Researcher: The target is an HTH luxR-type domain-containing protein from Flavobacteriales: MGLIKDKENVIKQKNLERDKLKQKLNVAFDEVISLAKENDASFLIRFQEVYPKVCEKLLEVNPKLVNTELSLCAMIWLNFSSKNIAQYTHVQPKTVQTKKYRLRKKLDLPEGTNLYVWIKNL

The starting binder is a nanobody: EVQLVESGGGQVETGGSLRLSCQASGSTSSILFMAWFRQRPGKEREFVATIIIESGSTTYGSSVKGRFTISRDNAKSTVYLQMNSLKPEDTAVYYCYALLKDDTSWGQGTQVTVSS

How does it sit?

Modeller: Structures and outcomes here are all computed predictions, with no binding measurements behind them. Numbering is sequential along each chain, not by an antibody scheme. The binder's Leu32 and Phe33 in CDR1 and Ile52 in CDR2 gather around target Ile45, on a helix. Binder Ser55 and Thr59 hydrogen-bond to target Glu49 and Glu56, respectively. Framework residues Phe37, Phe47 and Trp106 cover target Glu56, Leu59, Glu60 and Pro63, while CDR3 reaches target Leu59 and Asn67.

Researcher: The first round changes binder aspartate 102 to asparagine, in CDR3, where it has no stable target contact. What happens?

Modeller: A large predicted loss, with no reliable placement of the binder. The contacts don't explain it. Only gains are carried into the parent sequence, the best design so far and the basis of each comparison.

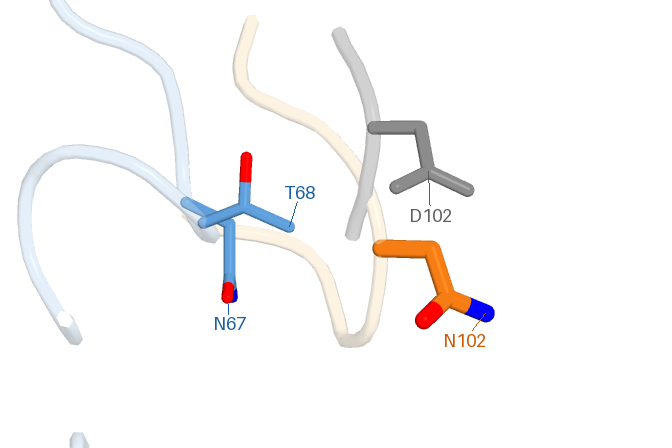
Aspartate 102 to asparagine, with the old side chain gray, the new one orange, and target Asn67 and Thr68 blue. Here and below, any dashes link polar atoms that lie close in one sampled model; a bond that most other predictions lack is treated as absent in the text.

Researcher: What about phenylalanine 33 to tryptophan? The phenylalanine rests against target Ile45.

Modeller: That brings a predicted gain and is kept. Trp33 lies against target Gln48 and Leu59, so its larger ring probably spans the helical surface better.

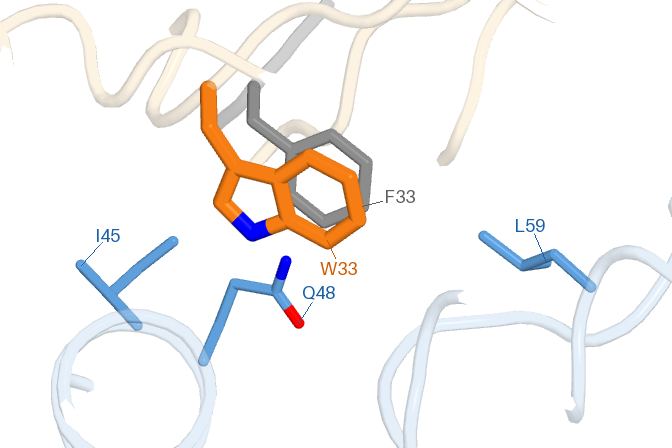
Phenylalanine 33 to tryptophan, with target Ile45, Gln48 and Leu59.

Researcher: And aspartate 103 to glycine, at a CDR3 position without a lasting target contact?

Modeller: The predicted loss is large, and no convincing complex forms. Glycine may loosen the loop in this sequence context.

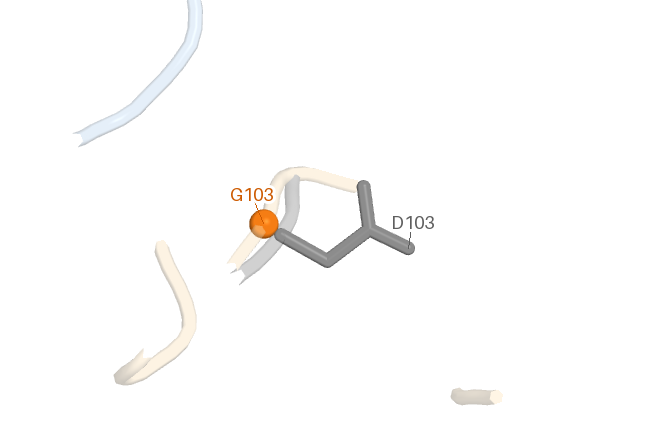
Aspartate 103 to glycine, overlaid on the parent pose.

Researcher: Binder Thr104 leans on target Val66. How does threonine 104 to aspartate fare?

Modeller: It gives a large predicted loss, leaving the docking uncertain. A charge may be unwelcome beside that nonpolar valine.

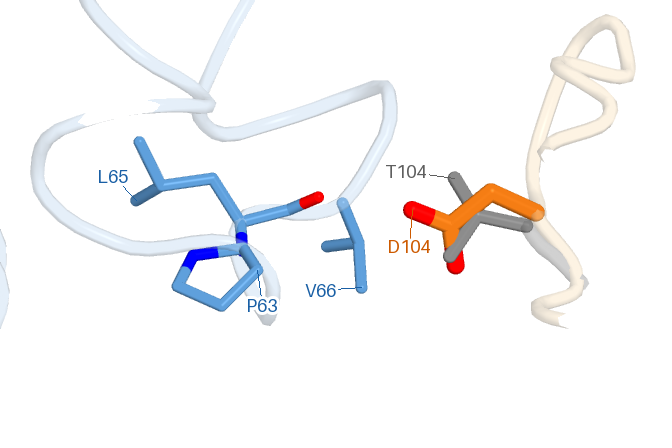
Threonine 104 to aspartate, overlaid on the parent pose, with target Pro63, Leu65 and Val66.

Researcher: In CDR2, Thr50 grazes target Gln48 and Glu56. What does threonine 50 to arginine do?

Modeller: It causes a large predicted loss, with no dependable pose. Despite the nearby glutamate, arginine may be too long to fit.

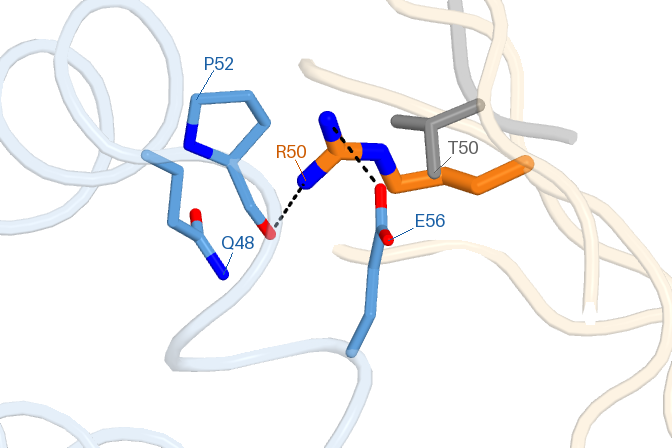
Threonine 50 to arginine, with target Gln48, Pro52 and Glu56.

Researcher: And tyrosine 97 to arginine, where the CDR3 ring meets target Leu59?

Modeller: Again a large predicted loss, and the binder's position is unresolved. That leucine probably prefers an aromatic face to a charged neighbour.

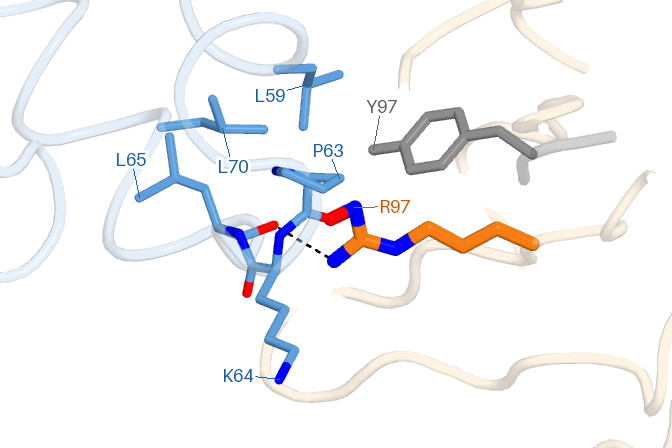
Tyrosine 97 to arginine, with target Leu59, Pro63 and Leu65.

Researcher: This round combines isoleucine 52 to asparagine, serine 57 to tyrosine and threonine 59 to tyrosine in CDR2. Ile52 touches target Ile45 and Glu49, Ser57 touches that glutamate, and Thr59 meets target Pro52 and bonds to target Glu56.

Modeller: Together they produce a large predicted loss, without a credible pose. Lost packing, a lost hydrogen bond or crowding could each contribute.

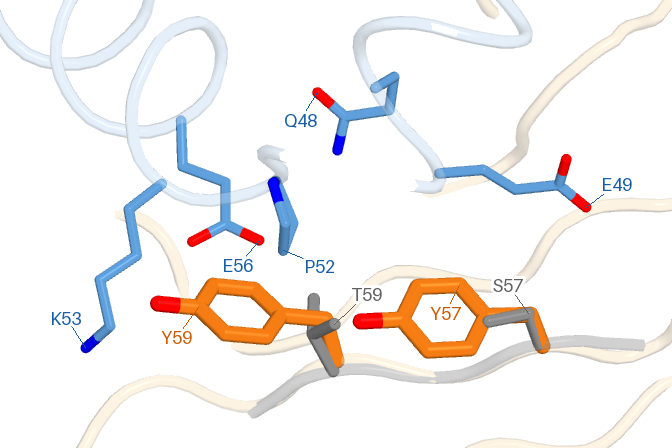
Threonine 59 to tyrosine and serine 57 to tyrosine, overlaid on the parent pose, with target Glu49, Pro52 and Glu56.

Researcher: Lys101 in CDR3 just brushes target Asn67. What comes of lysine 101 to asparagine?

Modeller: A predicted loss. Asn101 makes backbone-to-backbone hydrogen bonds with target Asn67 and Thr68 and bonds further to that asparagine, so the contacts alone don't account for the result.

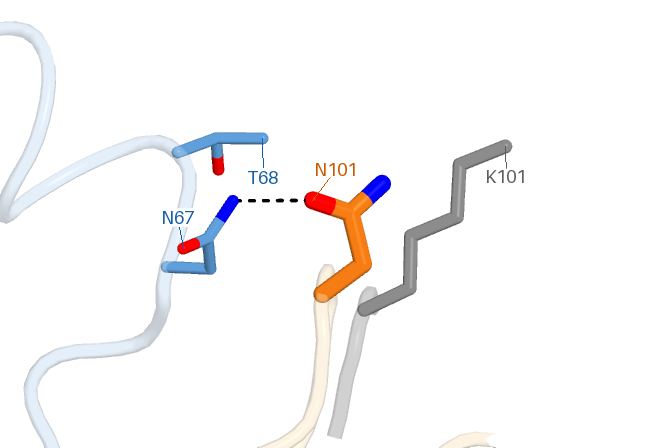
Lysine 101 to asparagine, with the parent overlaid on the new pose, beside target Asn67 and Thr68.

Researcher: And lysine 101 to arginine, from the same light contact?

Modeller: Here the predicted loss is large, with no settled placement. The charge is conserved, so arginine's broader tip may be responsible.

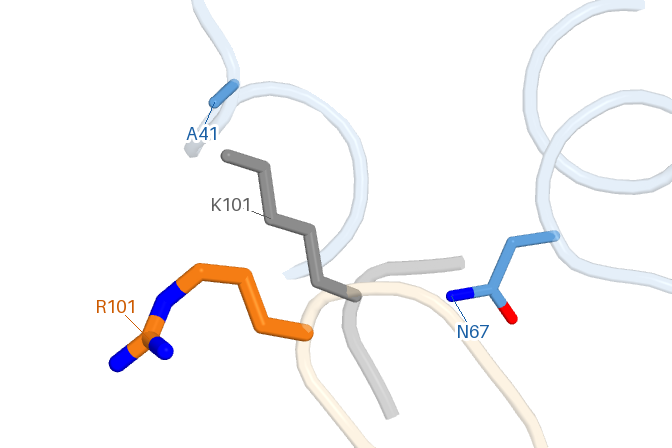
Lysine 101 to arginine, with target Ala41 and Asn67.

Researcher: Next come leucine 32 to asparagine, aspartate 103 to glycine and threonine 104 to asparagine. In the binder, Leu32 touches target Ile45, Asp103 has no regular partner, and Thr104 touches target Val66.

Modeller: The combination yields a predicted gain and becomes the parent sequence. Asn32 still meets target Ile45, the Gly103 backbone hydrogen-bonds to target Asn67, and Asn104 bonds to the backbone of target Leu65. Binder Leu99 also picks up target Leu44. Gly103 alone was a loss, so its effect apparently depends on its companions, and no single replacement can take the credit.

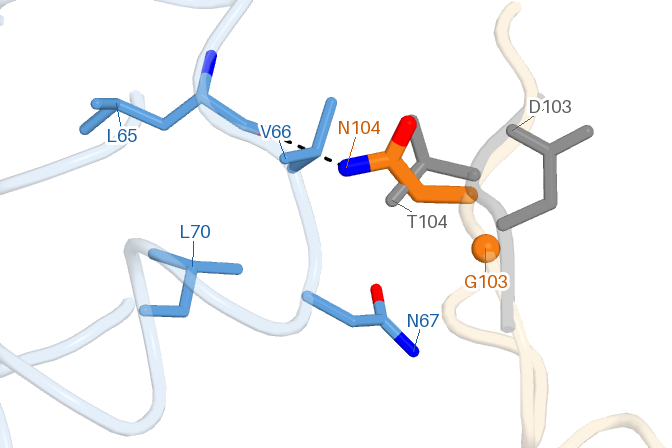
Threonine 104 to asparagine and aspartate 103 to glycine, with target Leu65, Val66 and Asn67.

Researcher: Binder Ile52 now rests on target Glu49. How about isoleucine 52 to valine?

Modeller: A large predicted loss follows. Valine still touches that glutamate, so the contacts offer little explanation, though isoleucine's extra nonpolar reach may matter.

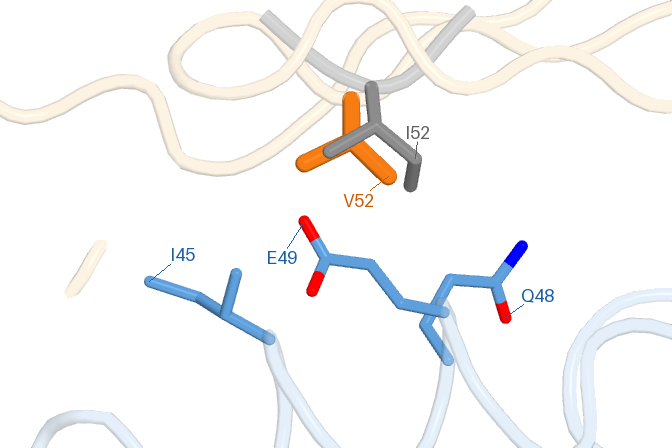
Isoleucine 52 to valine, with target Ile45, Gln48 and Glu49.

Researcher: What of threonine 50 to phenylalanine, where the threonine skims target Gln48 and Glu56?

Modeller: It is a large predicted loss, with no trustworthy pose. As with arginine, bulk is the likely problem.

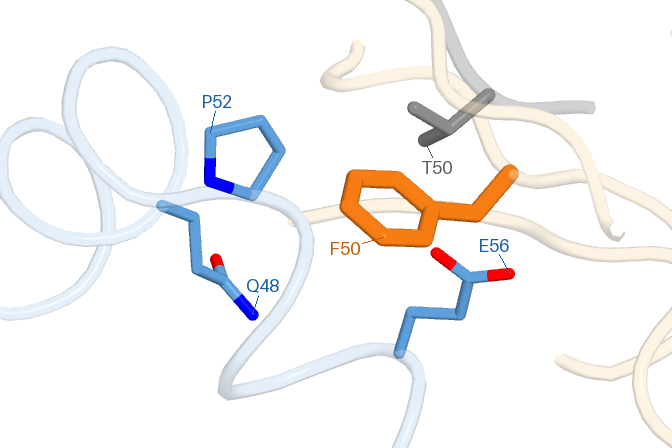
Threonine 50 to phenylalanine, with target Gln48, Pro52 and Glu56.

Researcher: Now take asparagine 32 to lysine, leucine 99 to isoleucine and aspartate 102 to glutamate. The old residues touch target Ile45, Leu44 and, faintly, Asn67, respectively.

Modeller: The set shows a large predicted loss and no clear docking. Altered charge or side-chain shape could disturb the nonpolar patch, but the effects can't be separated.

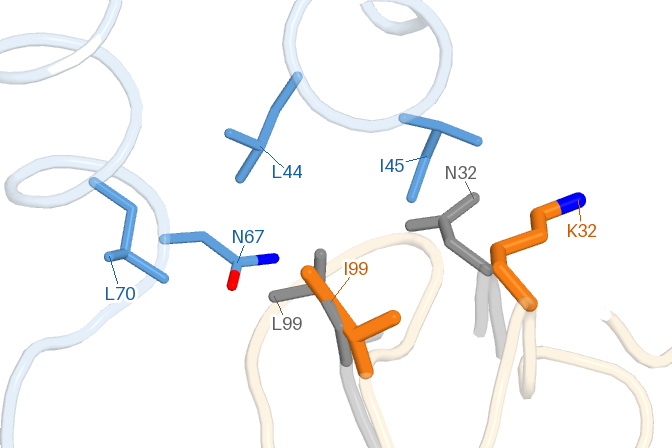
Leucine 99 to isoleucine and asparagine 32 to lysine, with target Leu44, Ile45 and Asn67.

Researcher: And leucine 99 to tyrosine alone, at the CDR3 contact with target Leu44?

Modeller: That too is a large predicted loss, and the binder can't be placed reliably. The ring may be too big for a space that suits leucine.

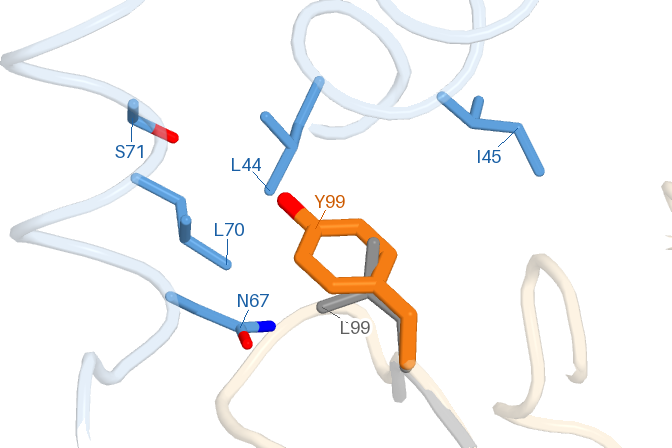
Leucine 99 to tyrosine, overlaid on the parent pose, with target Leu44, Ile45 and Leu70.

Researcher: Another round joins asparagine 32 to tryptophan, isoleucine 52 to aspartate and leucine 100 to isoleucine. Beforehand, Asn32 meets target Ile45, Ile52 meets target Glu49, and the Leu100 backbone bonds to target Asn67.

Modeller: The result is a large predicted loss, with the pose in doubt. Aspartate could repel target Glu49, although the other replacements may share the blame.

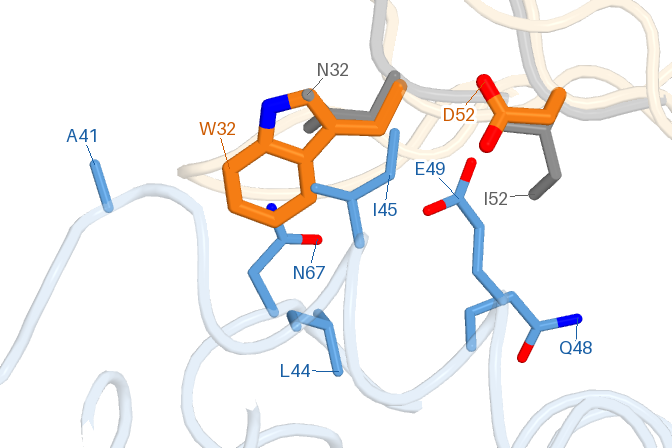
Asparagine 32 to tryptophan and isoleucine 52 to aspartate, overlaid on the parent pose, with target Ile45, Gln48 and Glu49.

Researcher: The backbone of binder Lys101 now hydrogen-bonds to target Asn67. What does lysine 101 to methionine give?

Modeller: A predicted gain, which is carried forward. Met101 keeps that bond and settles against target Ala41 and Ser42. A flexible, nonpolar chain probably suits this patch better than lysine, arginine or the shorter asparagine.

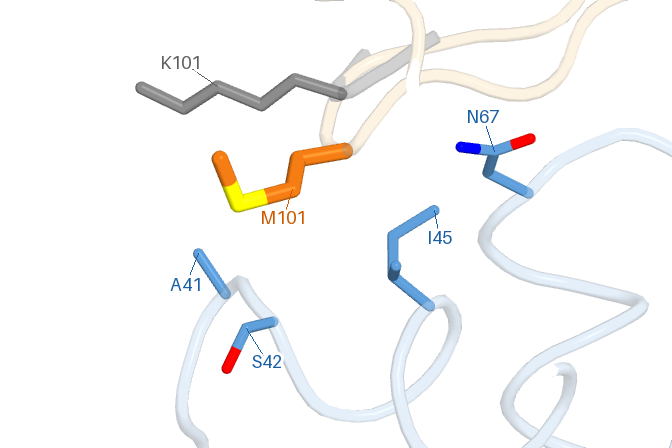
Lysine 101 to methionine, with target Ala41, Ser42 and Asn67.

Researcher: And threonine 50 to serine, starting from those faint contacts with target Gln48 and Glu56?

Modeller: This replacement enters the parent sequence with a predicted gain. Ser50 only brushes target Glu56, but binder Trp33 now also presses against that glutamate. Removing a methyl group may give the ring room, consistent with the losses from bulky residues here.

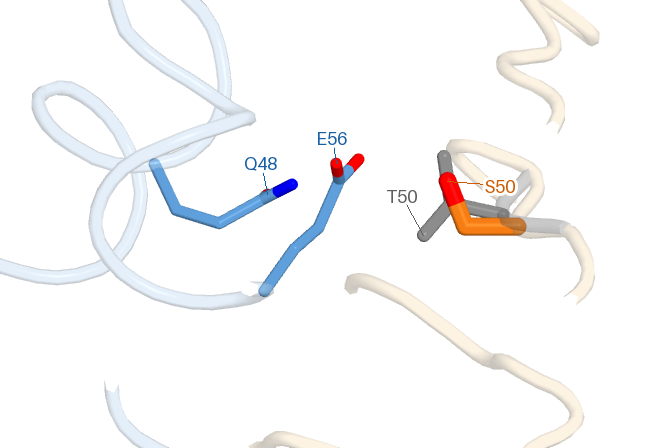
Threonine 50 to serine, with target Gln48 and Glu56.

Researcher: Which design is best overall?

Modeller: The one carrying Asn32, Trp33, Ser50, Met101, Gly103 and Asn104, a large predicted gain over the start with a confidently modelled interface: EVQLVESGGGQVETGGSLRLSCQASGSTSSINWMAWFRQRPGKEREFVASIIIESGSTTYGSSVKGRFTISRDNAKSTVYLQMNSLKPEDTAVYYCYALLMDGNSWGQGTQVTVSS

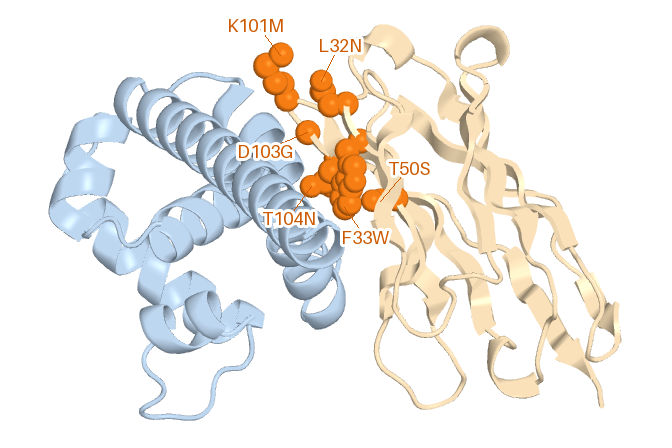
The final complex, with the target pale blue, the binder pale orange and side chains that differ from the start as orange spheres.

Researcher: So what does this target want from a binder?

Modeller: The predictions favor aromatic cover over target Glu56, Leu59, Glu60 and Pro63, supplied by binder Trp33 and Tyr97 and the unvaried Phe37, Phe47 and Trp106. They favor shaped nonpolar chains nearby: Ile52 against target Glu49, Leu99 now against target Ile45 and Gln48, and Met101 against target Ala41 and Ser42. Hydrogen bonds complete the interface, from binder Thr59 to target Glu56, from the CDR3 backbone to target Asn67, and from Asn104 to both that residue and the backbone of target Leu65.

On the binder, they favor keeping position 50 small and retaining Asp102, whose role is unexplained. They disfavor arginine at 97 or 101, aspartate at 104, tyrosine at 99, a shorter chain at 52, and glycine at 103 on its own.